# Shaping a minibinder against TraN

An isoleucine on a helix of the target offered a hydrophobic foothold among charged and polar neighbors. The target was the conjugative transposon protein TraN from Flavobacteriaceae, possibly a single domain of it, and its partner was a 66-residue minibinder. All structures and binding outcomes here were computed rather than measured.

Target sequence: MKKYVLASFIVLGSLSINAQDDVNASATLKVGDVIEIGNPSTSKYKHIKFPRANFIIKRNGVADYKSALGEEVVVTEVEMLKEGDTRISVKRKDGRRFFNTVSNVSISLEKAIEANEIKI

Starting binder: PHYSAEFFDLNDPDDLALVRAFRRWARERGIPAPYGGSDEEMLRAFLRYYQENRHDPDLLRMIAAV

Predicted complex (target, then binder):
């Protein structure tokens, strides 16, 4: 197939402009922005993909998820999977690893904001 | 640090394997634990033991081998 098919699929110009109408902060989030981790919506975070406790223990880390409350994080990647479903990657602003394990974690942005697990 | 059982999922094979490895490892060493109990009870025993002994190289070798 020639490049026409790729050019036709540049319907990417239709991406996400409409997501800004409701003051949807997720639609304006960019790499480099700083956001804050809030309270988990249950006994644990549902929309922030922290490492599993097994993984943390195997790395001799500290599986204290409550310590994430109030942490400032820097957006390192933004990926819109579909309308209203944005996945971001974040790192700690202080340069340390989450729970002495991983540098980056994934967040389901809109759900995390709705659940107050992230504050923008 | 607080290590809570609620952050594990015993339907996950890796979490279950860790608990069952601890059961065998602890039994071989005569460590008090609920050997007749459920995997959930053993998970809680593991987390309590780990919290008190997290720097023990023998325990850490068992964990790493799982």
């Amino acid at each position: 197939m020639k490049k026409y098919v790729l050019a036709s699929f540049i319907v990417l110009g239709s991406l996400s402009i409409n997501a800004q109408d409701d003051v949807n902060a997720s639609a304006t989030l960019k790499v480099g922005d700083v956001i804050e981790i809030g309270n988990p919506s249950t006994s644990k975070y549902k929309h922030i993909k922290f490492p599993r406790a097994n993984f943390i223990i195997k790395r001799n880390g500290v599986a204290d998820y409550k310590s994430a409350l109030g942490e400032e994080v820097v957006v390192t990647e933004v990926e819109m999977l579909k309308e209203g479903d944005t996945r971001i990657s974040v790192k700690r602003k202080d340069g340390r690893r989450f729970f002495n394990t991983v540098s980056n974690v994934s967040i389901s942005l809109e759900k995390a904001i709705e659940a107050n697990e992230i504050k923008i | 640090p607080h290590y809570s059982a609620e952050f594990f999922d015993l339907n996950d094979p890796d979490d279950l394997a860790l608990v069952r490895a601890f059961r065998r490892w602890a039994r071989e060493r005569g460590i008090p634990a609920p050997y007749g109990g459920s995997d959930e009870e053993m998970l809680r025993a593991f987390l309590r033991y780990y919290q008190e002994n997290r720097h023990d190289p023998d325990l850490l070798r068992m964990i790493a081998a799982v």

That isoleucine, target I57, lay against binder F8, F46, Y50 and I63. Nearby, binder D12, D14 and D15 faced target R52 and N54, while the binder's N-terminal loop touched target K44, V62, A63 and Y65. Each round changed the best design so far, called the reference, and was judged against it.

## The acidic patch and the aromatic pair

In round 1, when the binder underwent D12E, D15H and F46M, its complex with the target was predicted to form less readily. Both aspartates had made salt bridges to target R52, and F46 had rested on target I57. No reliable pose emerged, so the harm could not be traced to one change.

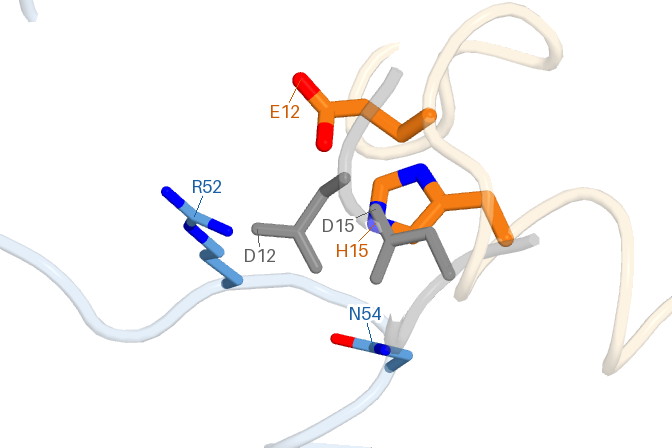
Binder changes D15H and D12E are shown near target R52 and N54, with old side chains gray, new ones orange and target residues blue. The close-ups each come from a single predicted structure, whose polar contacts are dashed; the discussion ignores those that don't recur across predictions.

With H2L, F7M and D15W in round 2, affinity was expected to decrease. Binder H2 had only grazed the target, but F7 had packed against target K44 and Y65, and D15 had bonded to target R52 and N54. The variant could not be placed confidently, leaving its new contacts unknown.

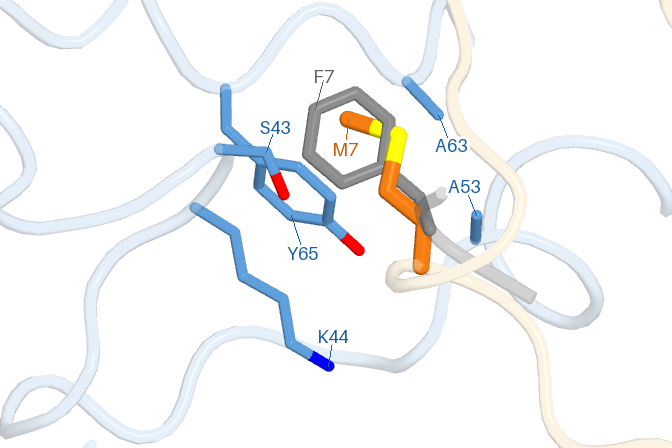
Binder change F7M is shown with target S43, K44 and Y65.

Round 3 modeled F7W and F8H, which appeared to impair binding. One loop ring grew, while the other, which had lain on target A53, N54 and I57, became more polar. Either could have disturbed the packing, but there was no dependable pose to check.

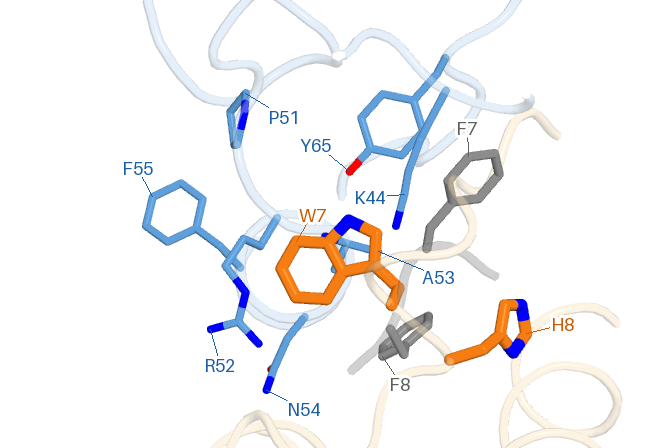
Binder changes F7W and F8H are laid onto the earlier design's pose, near target K44, A53, N54 and Y65.

## The third helix and the target's asparagines

When the binder underwent L60R in round 4, the complex was predicted to form far more readily, and this design became the reference. Old and new side chains alike, on the third helix, only brushed target N60. Elsewhere, binder Y50 and R54 gained hydrogen bonds to the backbone of target I57 and N60, respectively, and binder F7 reached target S43, while binder D12 stopped packing on target R52. The benefit may have been indirect, since the arginine's own contacts did not explain it.

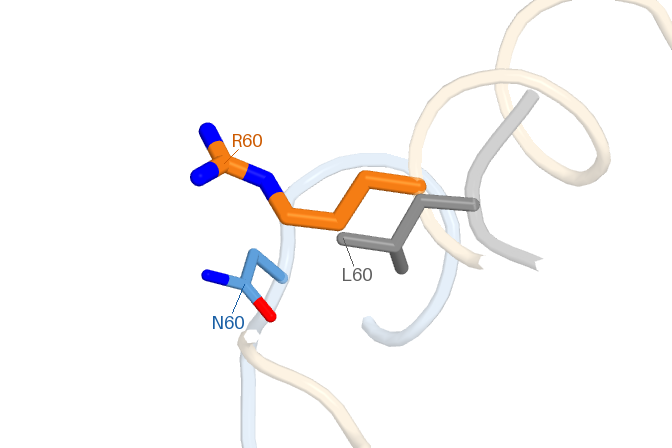
Binder change L60R is shown beside target N60.

With D15W alone in round 5, predicted affinity fell sharply, and no trustworthy pose remained. The aspartate, on the first helix, had formed a salt bridge with target R52 and a hydrogen bond with target N54. A bulky, uncharged indole probably could not fill that double role.

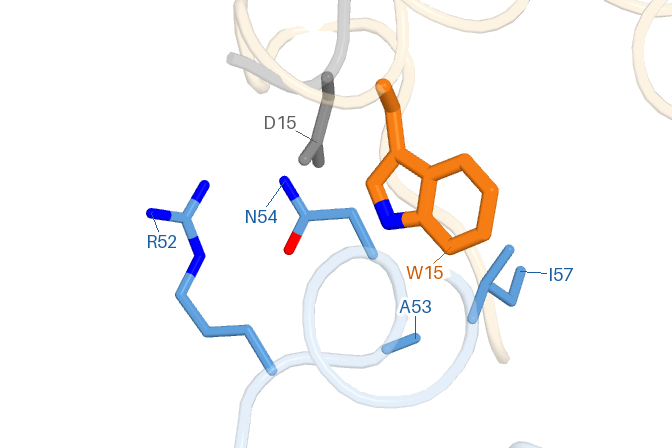
Binder change D15W is shown with target R52, N54 and I57.

What was modeled in round 6 was F7L, P32D and R60L, and the set appeared to impair binding. Binder L7 kept the phenylalanine's partners, position 32 had no steady target contact, and position 60 still just brushed target N60. However, the two hydrogen bonds gained in round 4 vanished, as did binder F46's packing on target I57. Undoing L60R was a plausible cause, though it was not isolated.

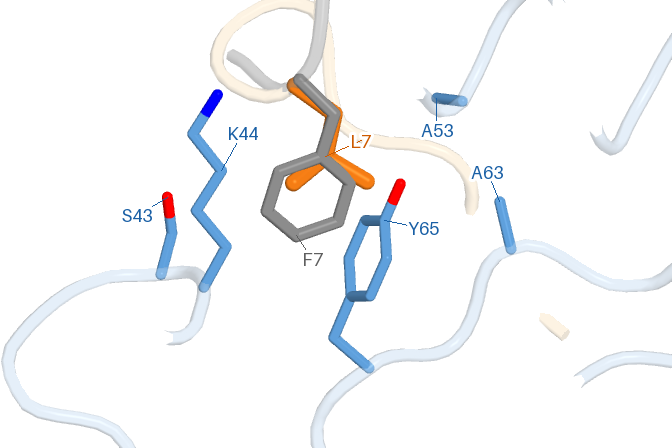
Binder change F7L is shown with target S43, K44 and Y65.

When the binder underwent D15Q in round 7, the modeled complex formed far less readily. Glutamine rested against target N54 but made neither the hydrogen bond to it nor the salt bridge to target R52. Binder E6 and F7 also lost contacts with target S43. Polarity alone seemed insufficient at a position suited to a short, negatively charged side chain.

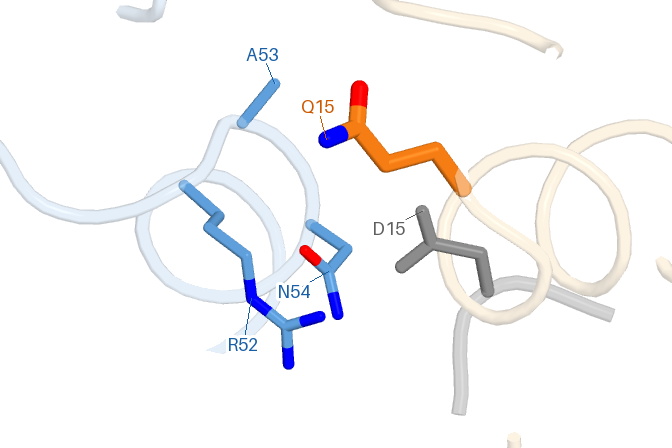
Binder change D15Q is shown with target R52, A53 and N54.

## The surface around target K44 and Y65

With F7Y and Y50V in round 8, affinity was expected to increase, and both changes entered the reference. Binder Y7 still packed against target K44 and Y65, and it exchanged packing on target S43 for a hydrogen bond to that residue's backbone. On the second helix, V50 gave up the tyrosine's packing on target I57 and its hydrogen bonds to the backbone of I57 and G61. The added hydroxyl at position 7 may have helped, but neither change was tested alone.

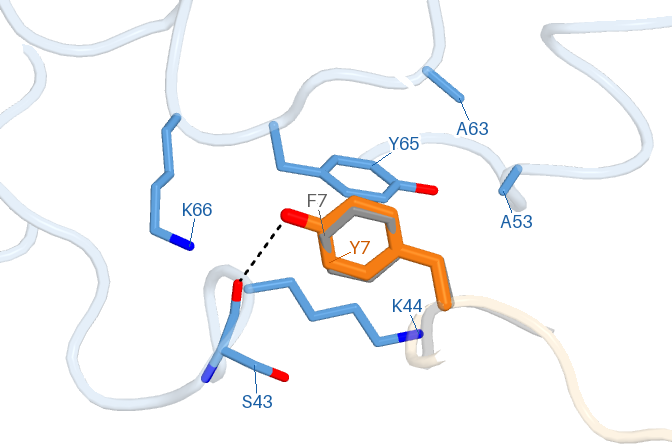
Binder change F7Y is shown with target S43, K44 and Y65.

Round 9 modeled Y7P, D12M and D14N, which appeared to impair binding severely. Binder P7 kept only target K44 as a partner, and both replaced aspartates lost their salt bridges to target R52. Binder M12 packed on that arginine instead, while N14 scarcely reached target N54. The pose shifted, and new contacts, including a salt bridge from binder E6 to target K44, apparently could not offset the missing ring and charges.

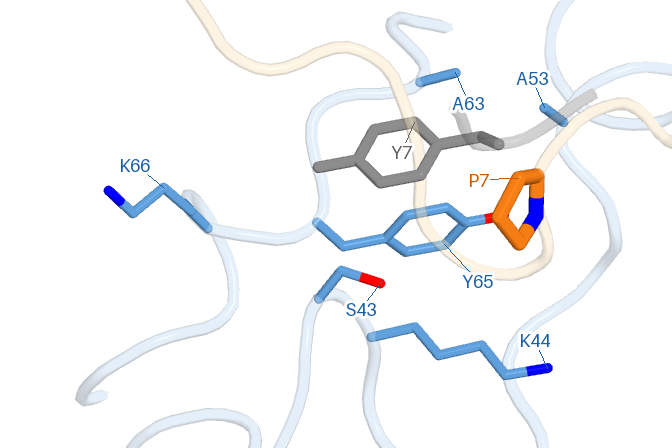
Binder change Y7P is shown with target S43, K44 and Y65.

When the binder underwent Y7P, R54P and H55D in round 10, the complex was predicted to form far less readily. Besides removing the aromatic ring, these changes replaced two loop residues that had hydrogen-bonded to target N60. The prolines may also have strained their loops, but no reliable pose was available to show it.

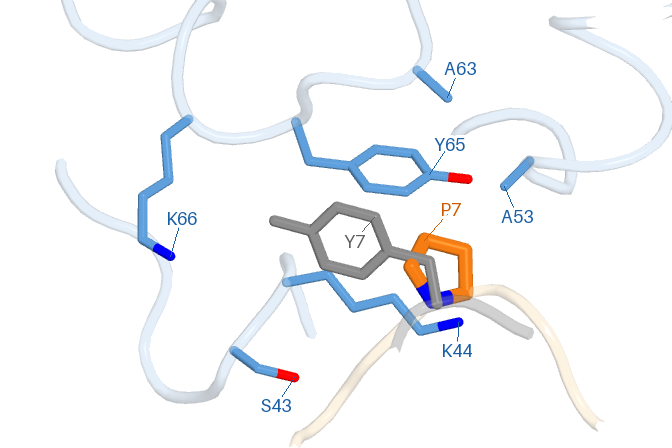
Binder change Y7P is laid onto the earlier design's pose, near target S43, K44 and Y65.

With Y7S and R54P in round 11, computed affinity dropped steeply, and the pose was again uncertain. Keeping binder H55 and avoiding proline at position 7 were therefore not enough. Serine was probably too small to span target K44 and Y65, although its effect could not be separated from the loss of the arginine.

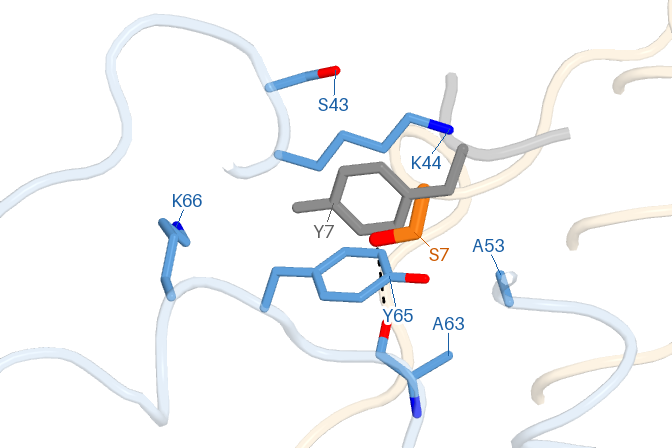
Binder change Y7S is shown with target S43, K44 and Y65.

## The target's stretch from N60 to Y65

What was modeled in round 12 was H2E, Q51R and A65S, and the set appeared to enhance binding, so all three joined the reference. Binder E2 packed on target V62 and D64 as histidine had, despite bringing a like charge close to D64. The two helical positions, 51 and 65, made no steady target contact before or after. Binder Y3 gained a backbone-to-backbone hydrogen bond with target A63, while binder Y7 lost its bond to target S43. This exchange did not clearly explain the gain.

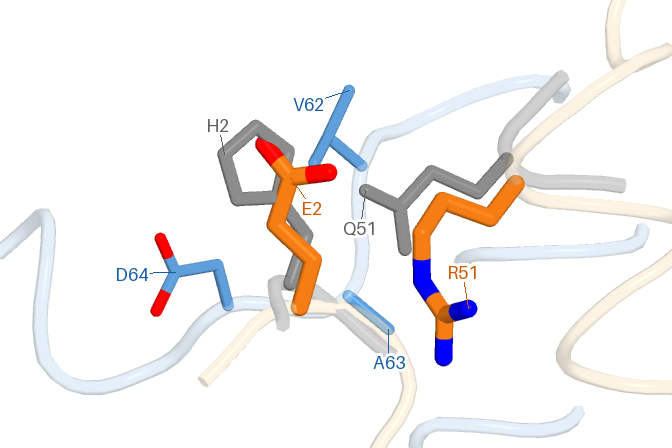
Binder changes H2E and Q51R are shown with target V62, A63 and D64.

When the binder underwent P1L in round 13, the complex was expected to form far less readily. Proline had only skimmed target A63 and D64, and leucine made no lasting contact, but neighboring binder E2 lost its packing on target V62 and D64. The rigid proline may have helped position the start of the chain.

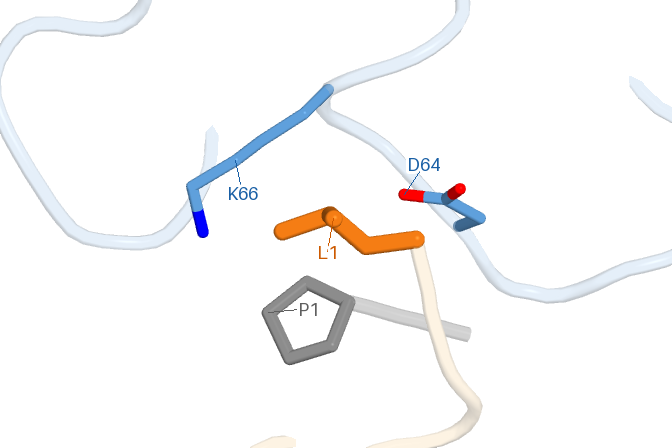
Binder change P1L is shown with target D64 and K66.

With Y3V in round 14, predicted affinity decreased. The tyrosine had packed on target I57, V62 and A63 and hydrogen-bonded to the backbone of G61 and A63. Valine kept only the packing on A63, presumably for lack of reach, and binder E2 lost its contacts too. New hydrogen bonds from binder E6 and Y7 to target S43 did not make up the difference.

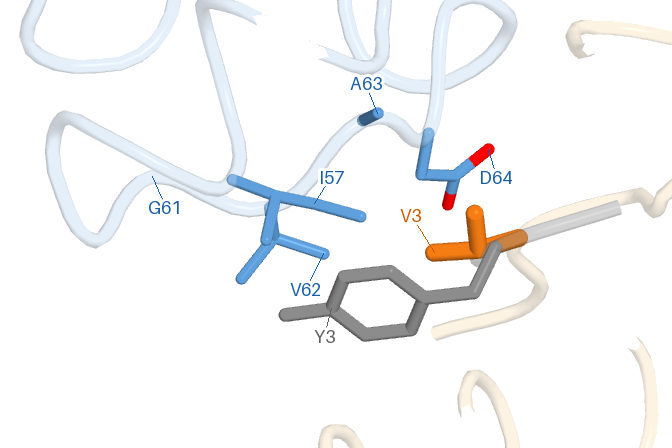
Binder change Y3V is shown with target I57, G61, V62 and A63.

Round 15 modeled R54A, which appeared to impair binding greatly. The binder's arginine had hydrogen-bonded to both the backbone and side chain of target N60 and lain against target V62. Alanine hardly touched N60, and binder E2 again lost its contacts. The position seemed to need a long hydrogen-bond donor.

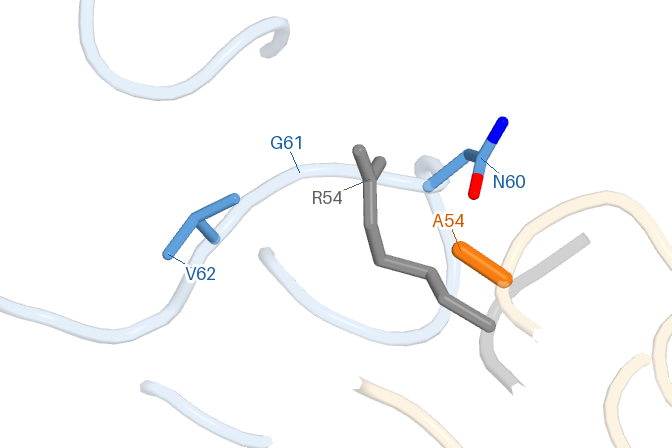
Binder change R54A is shown with target N60, G61 and V62.

When the binder underwent Y7W in round 16, the complex was predicted to form far less readily. Tryptophan touched more of the target, adding S43, A63 and D64 to K44 and Y65. Yet its backbone no longer bonded to target K44, binder Y3 lost its backbone bond with target A63, and binder E2 left target D64. The larger ring may have crowded the rest of the loop.

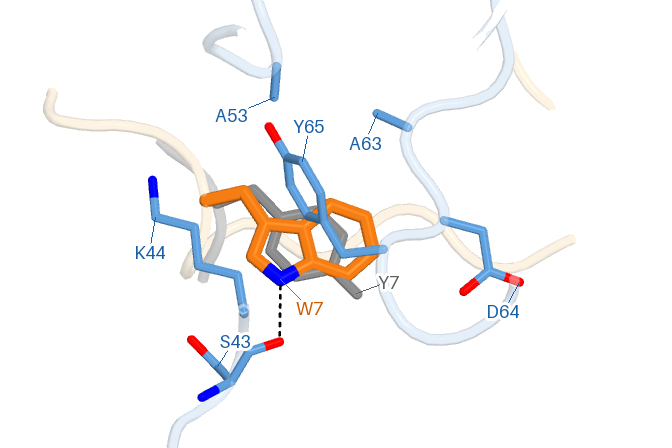
Binder change Y7W is shown with target S43, K44, A63, D64 and Y65.

## The whole interface

The best design came from round 12. It carried H2E, F7Y, Y50V, Q51R, L60R and A65S, had a confidently modeled interface, and was predicted to bind far better than the starting binder.

Final binder: PEYSAEYFDLNDPDDLALVRAFRRWARERGIPAPYGGSDEEMLRAFLRYVRENRHDPDLRRMIASV

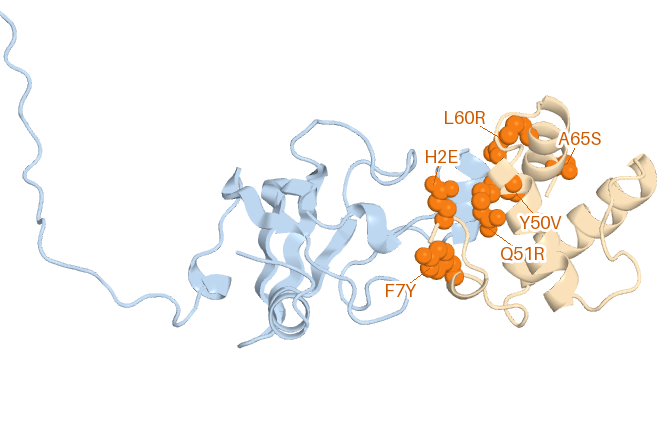
The final complex is shown with the target pale blue, the binder pale orange and the side chains that differ from the start as orange spheres.

The predictions favored a binder that covered target I57 with aromatic and aliphatic side chains, here Y3, F8, F46 and I63, and met target R52 and N54 with aspartates at 12, 14 and 15. Of those aspartates, only D15 was tested alone, and it tolerated neither glutamine nor tryptophan. Around target N60, the predictions favored arginines at binder positions 54 and 60, alongside H55. In the final model, binder R60 hydrogen-bonded to target N60 and to the backbone of I57 and K58.

In the binder's N-terminal loop, the favored residues were proline at 1 and tyrosine at 3 and 7, although Y7 was introduced only together with V50. The predictions argued against neutralizing the acidic patch, shortening binder Y3 or R54, replacing P1 with leucine, or enlarging position 7 to tryptophan, even though the bigger ring touched more of the target.